Mutating a nanobody against a Mycobacterium simiae DUF732 protein

The target is a DUF732 domain-containing protein from Mycobacterium simiae: MRTLALLGIAALTTISGPLAHADPDGTGDSAFLATVRGAGIAFTDPDQAIASAKTVCELIGAGKPGPELVGDLIRNNPRLTTDQATRFVGISAKYYCPQQLTDTQASAR

Starting nanobody, numbered sequentially along the chain: EVQLVESGGGLVQAGDSLRLSCTASGRTSRILSVAWFRQAPGKEREFVSVINLIIRKTDYADSVRGRFSISADSAKNTVYLQMNSLKPEDTAVYYCAVNSKIIFGSRYSEDAYDHWGQGTQVTVSS

A model of the two together, with the target as the first chain:
Amino acid sequence: MRTLALLGIAALTTISGPLAHADPDGTGDSAFLATVRGAGIAFTDPDQAIASAKTVCELIGAGKPGPELVGDLIRNNPRLTTDQATRFVGISAKYYCPQQLTDTQASAR
Amino acid sequence: EVQLVESGGGLVQAGDSLRLSCTASGRTSRILSVAWFRQAPGKEREFVSVINLIIRKTDYADSVRGRFSISADSAKNTVYLQMNSLKPEDTAVYYCAVNSKIIFGSRYSEDAYDHWGQGTQVTVSS
């Protein structure tokens, strides 16, 4: 029981905010959520929005055609317009498709 | 279409544990999240617990938090609800429900779920 050095966490919050980490690393759930909100897409549950985006990316990888996916989104979410659904698919792919999921150092991968 | 089969319900005494299972079978269907709801006699069906299979997060109604635990075994296409320290107030028909569509609504609302099991009775005697 020696995690005695807990006091060493006096390192402070001077770190750049989440923006620095949620930045272009492509790891940013926060950046994803902000982009979705900026596209006029309403959601009340951030975790559900993230899960939906990852699901979109899985469906794209499984070969689901973009127009079909947009149609499914509109059918299941009557308040979405075609433009909003199209943008959600594009945003989801940008943030969560496999090449975007090779986080941080992985842009070269 | 997804087919849902609940099991593990029964009659137990207060303080006992039960484990409910919800197994998805039938047509291959992408399941995004699984929830348990319950309906006691004369009451509206209420949310109990949810697991989001994409982001691996769980949540619980306040009345069961700390006593119930939801988990998934993807190899068996099965979600479990472990119910510990059961109380007579937990007596209800328990339903599993799945969300297989991309829905922006609340995961705590019945409207988020497009397939439902038949329900399994849990009776907790004092």

All structures and effects on binding here are computed, not measured.

1. F104L + G105I is predicted to improve binding. In CDR3, Phe104 rests against target Ile41, Asn77, Leu80 and Phe88. Leucine keeps the backbone hydrogen bond to Asn77 and packs against Ala49, Leu80 and Phe88, a hydrophobic patch suited to an aliphatic side chain. Binder Ile105 only grazes target Gln48 and Asn77. Neither mutation can take the credit alone, and the pair becomes the reference.

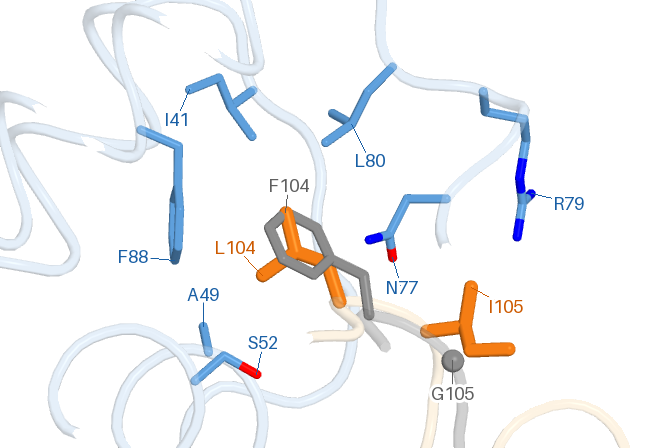
F104L + G105I near target Ala49, Asn77, Leu80 and Phe88, with old side chains gray, new ones orange and target residues blue. These views use one predicted model apiece and draw its polar contacts as dashes; a bond that most other predictions lack is treated as absent in the text.

2. K57Y brings a large predicted loss. Lys57 in CDR2 forms a salt bridge with target Asp47, which the uncharged tyrosine hardly reaches. Binder Ile54 and Ile102 also lose their packing on target Ala51 and Ser52, respectively, suggesting that the charge pair helps seat both loops. Lys57 stays.

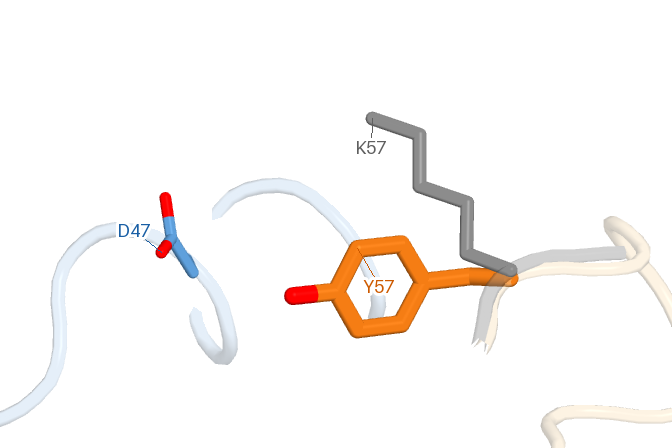
K57Y beside target Asp47, with the old binder laid onto the new pose.

3. R30K leaves predicted binding about the same. In the reference model, Arg30 in CDR1 lies near a like charge, target Lys64, whereas the lysine pairs with target Glu58. That looks like better electrostatics, but it yields no clear benefit, so Arg30 is kept.

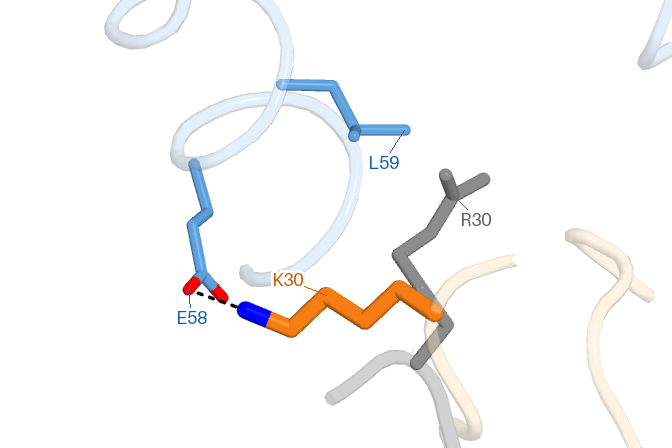
R30K near target Glu58 and Leu59.

4. I103T + L104F is predicted to be roughly neutral. Threonine keeps Ile103's backbone hydrogen bond to target Ser52 and trades its contacts with target Gln48 for a hydrogen bond to target Asn77. Binder Ile105 picks up a backbone bond to Gln48, and Phe104 resumes its original contacts. The hydrophobic patch apparently accepts an aromatic ring as well as leucine. The reference is unchanged.

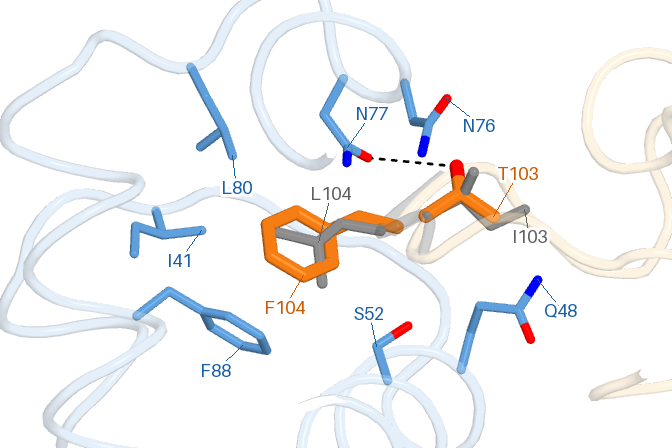
I103T + L104F among target Ile41, Gln48, Ser52, Asn77, Leu80 and Phe88.

5. K101R is predicted to stabilize the complex. Both side chains lie against target Asn76, and the only other change is that binder Ile54 loses its packing on target Ala51. Arginine's broad guanidinium group may sit better against the asparagine amide, but the contacts do not explain the gain. Arg101 joins the reference.

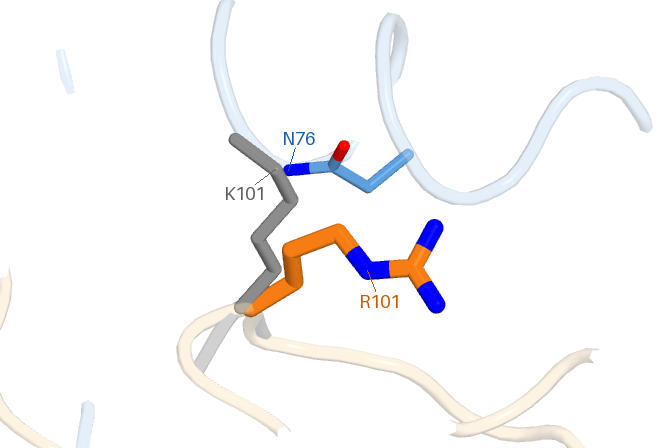
K101R beside target Asn76.

6. R107Q gives a predicted gain. Arg107 in CDR3 packs against and forms salt bridges with target Asp45 and Asp47, while glutamine retains only the backbone hydrogen bond to Asp45. Binder Lys57 now packs on Asp47 and binder Ile54 returns to target Ala51, though binder Ile55 leaves target Lys54. Perhaps the arginine crowds Lys57 at their shared aspartate; exposed salt bridges can also contribute little once desolvation is paid for. Gln107 is carried forward.

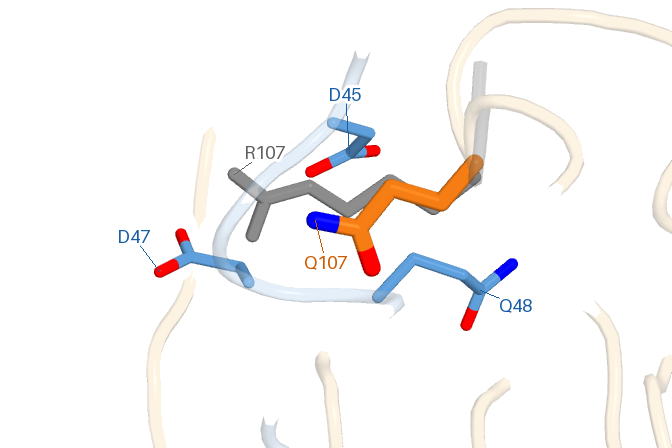
R107Q near target Asp45, Asp47 and Gln48.

7. T58I + Y108F makes little difference to predicted binding. Binder position 58 has no lasting target contact with either side chain, and Phe108 loses Tyr108's faint touch on target Asp45. Both seem peripheral to the interface, and neither mutation is kept.

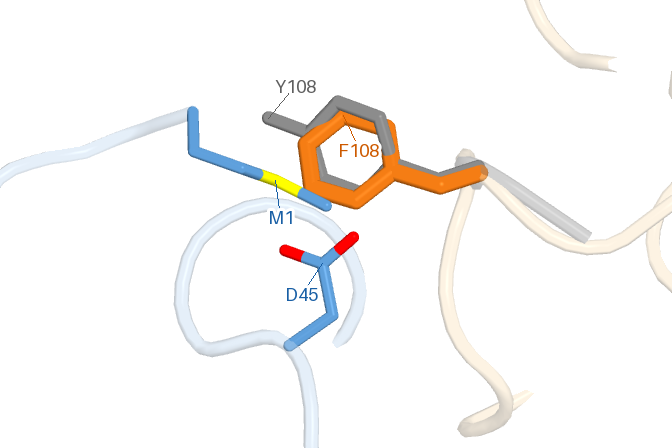
Y108F with target Met1 and Asp45.

8. I102Y + Y108N is predicted to destabilize the complex severely. Ile102 in CDR3 nestles among target Ser52, Thr55, Val56 and Leu73, with a backbone hydrogen bond to target Asn77. The variant cannot be docked reliably, so its contacts are unknown. A long, polar-tipped ring plausibly fits this site poorly, but losing the aromatic side chain at binder position 108 could also matter. The reference stands.

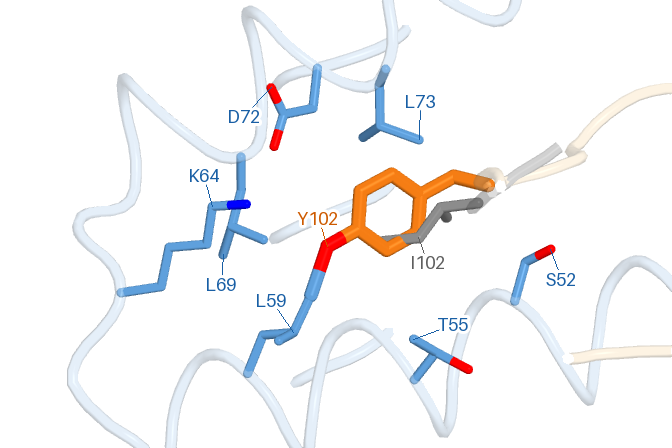
I102Y near target Ser52, Thr55, Leu59, Leu69 and Leu73.

9. R101G is predicted to impair binding sharply. Glycine all but loses the contact with target Asn76, and the effects spread. Binder Arg30 loses its salt bridge to target Glu58, and binder Leu32 leaves target Thr55. In CDR2, Ile54 slides from target Ala51 to Thr55 and Glu58, while Asn52 hydrogen-bonds to Thr55. A long side chain at 101 probably braces the pose, and glycine may also loosen CDR3. Arg101 stays.

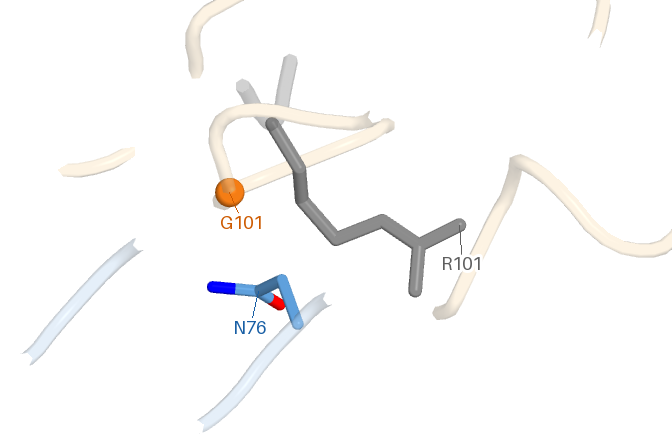
R101G beside target Asn76.

10. Y108F alone produces no clear predicted gain or loss. The marginal contact with target Asp45 disappears, and binder Gln107 settles against target Gln48. As step 7 suggests, the tyrosine hydroxyl appears dispensable, but with nothing gained the reference keeps it.

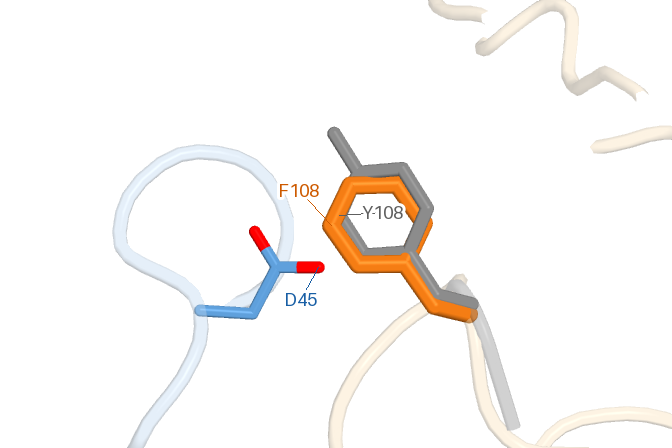
Y108F near target Asp45.

11. R30Q is predicted to preserve binding. In the current reference, Arg30 packs on target Glu58 and forms a salt bridge with it, while glutamine makes no persistent contact. With arginine, lysine and glutamine all faring alike, this charge pair probably adds little. The mutation is not adopted.

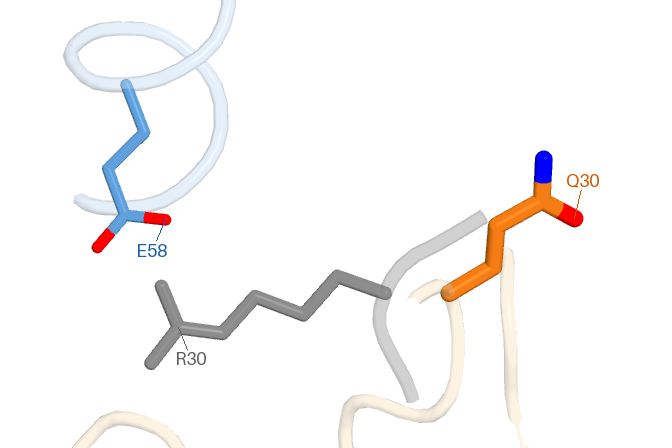
R30Q near target Glu58.

12. K57R + L104V causes a large predicted loss. No dependable pose emerges, leaving only the old contacts to reason from. Arginine retains the charge that pairs with target Asp47 but changes its geometry. Valine is shorter than leucine and branches next to the backbone, so it may not reach target Leu80 and Phe88. Either could be responsible, and both are dropped.

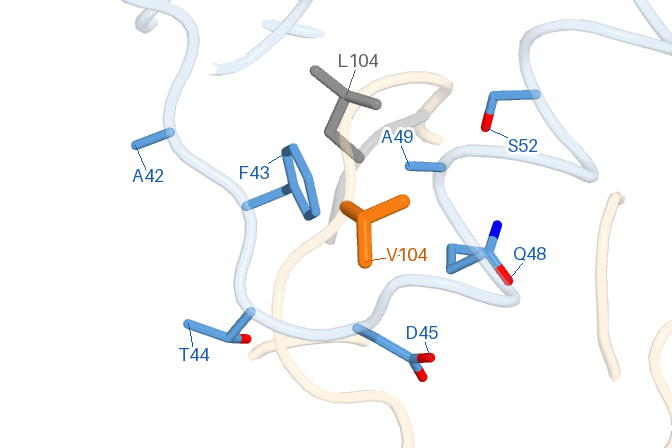
L104V near target Phe43, Asp45, Gln48, Ala49 and Ser52.

13. K57R + L104Q is predicted to weaken the complex greatly, again without a trustworthy pose. Glutamine has more reach than valine but would bring a polar amide into the hydrophobic patch of target Ala49, Leu80 and Phe88. Since this step and step 12 share K57R, the arginine could equally explain both results. The reference holds.

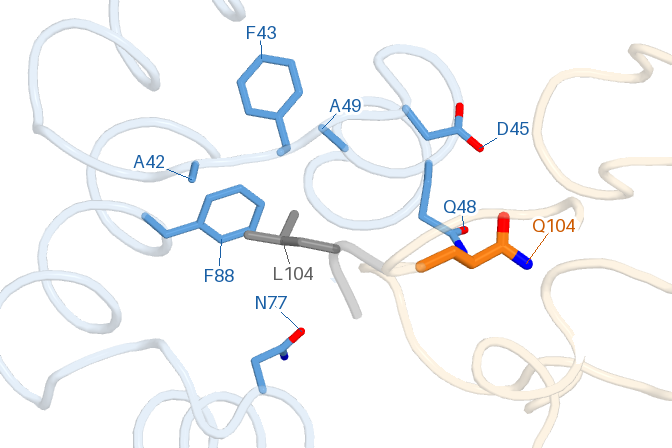
L104Q near target Phe43, Ala49, Asn77 and Phe88, with the variant laid onto the earlier design's pose.

14. N99E + S106N is predicted to impair binding severely. In the reference CDR3, Asn99 just brushes target Gln48 and Ser106 sits against target Asp45. Glutamate would add negative charge near an already acidic stretch, and asparagine may be too large for the serine's place. With no reliable pose and no single mutants, both explanations are tentative. The pair is discarded.

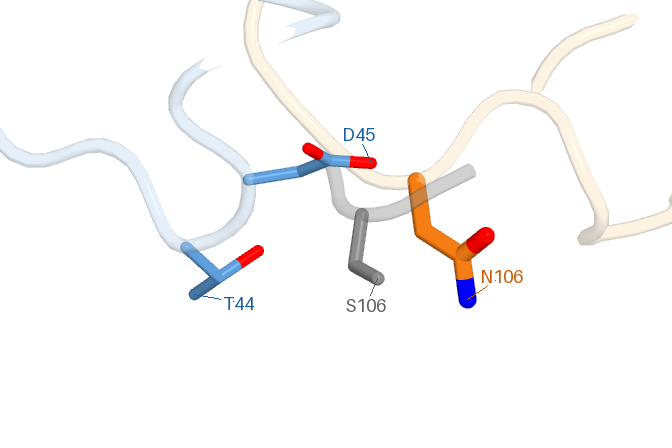
S106N beside target Thr44 and Asp45.

15. K57E strongly destabilizes the predicted complex. The reversed charge abolishes the salt bridge to target Asp47 and probably repels it, leaving Glu57 in faint contact with target Lys54. Much as in step 9, binder Ile54 shifts from target Ala51 and Lys54 to Thr55 and Glu58, binder Asn52 bonds to Thr55, and binder Arg30 loses its salt bridge. Together with K57Y, this points to Lys57 as an anchor, and it stays.

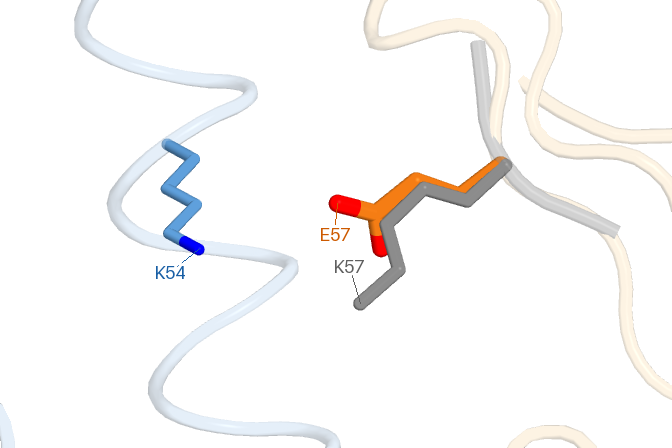
K57E near target Lys54, with the old binder laid onto the new pose.

16. L104P leads to a large predicted loss. The variant has no credible docked pose. Proline lacks an amide hydrogen and constrains the backbone just where Leu104 hydrogen-bonds to target Asn77, and it is probably too short to reach target Leu80 and Phe88. Leu104 is retained.

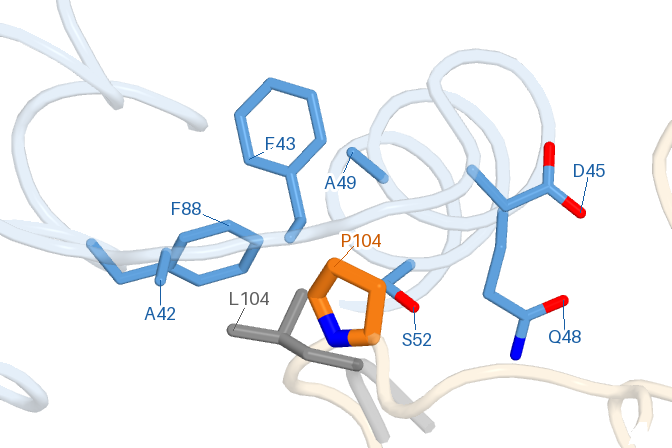
L104P near target Phe43, Gln48, Ala49, Ser52 and Phe88.

17. I54M + L104M leaves predicted binding essentially unchanged. Met54 keeps the isoleucine's packing on target Ala51 and Lys54 and extends to Thr55. Met104 holds on to target Ala49, Phe88 and the backbone bond to Asn77, trading packing on Leu80 for packing on Asn77. Flexible hydrophobic side chains seem acceptable at both sites, but the reference is not replaced.

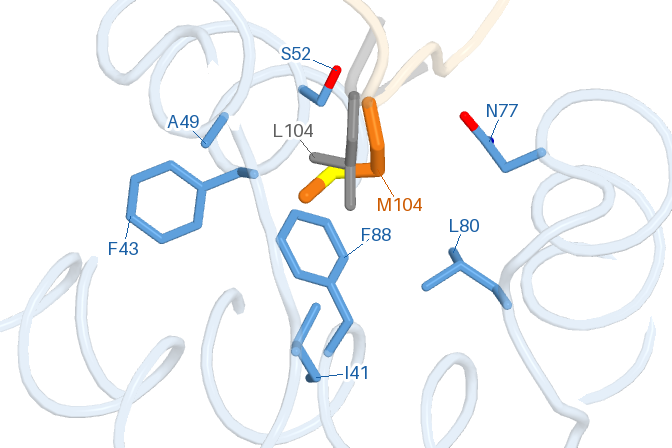
L104M among target Ile41, Ala49, Asn77, Leu80 and Phe88.

The best design is the one from step 6, carrying K101R + F104L + G105I + R107Q. It has a confidently modelled interface and is predicted to bind far better than the starting nanobody.

Final sequence: EVQLVESGGGLVQAGDSLRLSCTASGRTSRILSVAWFRQAPGKEREFVSVINLIIRKTDYADSVRGRFSISADSAKNTVYLQMNSLKPEDTAVYYCAVNSRIILISQYSEDAYDHWGQGTQVTVSS

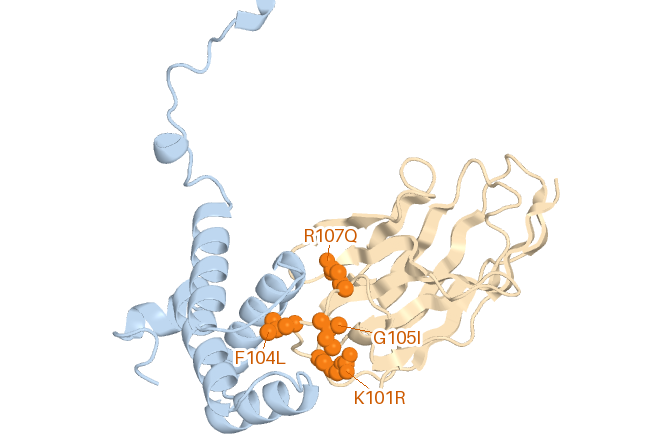
The final complex, with the target pale blue, the binder pale orange and side chains that differ from the start as orange spheres.

For this target, the predictions favor a hydrophobic CDR3 core held by backbone hydrogen bonds. Binder Ile102 fills the site around target Val56 and Leu73, and position 104 suits a sizeable nonpolar residue facing target Phe88: leucine, with phenylalanine and methionine tolerated in the combinations tried. The backbone of binder residues 102 to 105 bonds to target Asn77, Ser52 and Gln48, while Ile54 and Ile55 in CDR2 cover target Ala51.

Charge appears to matter selectively. The models favor lysine at binder position 57 against target Asp47, arginine at 101 against target Asn76, and neutral glutamine over arginine at 107. The charge at 30 and the hydroxyl at 108 seem optional. They argue against tyrosine or glutamate at 57, glycine at 101 and proline at 104. K57R, N99E, I102Y, L104V, L104Q, S106N and Y108N also deserve caution, although their predicted losses come only from paired mutations.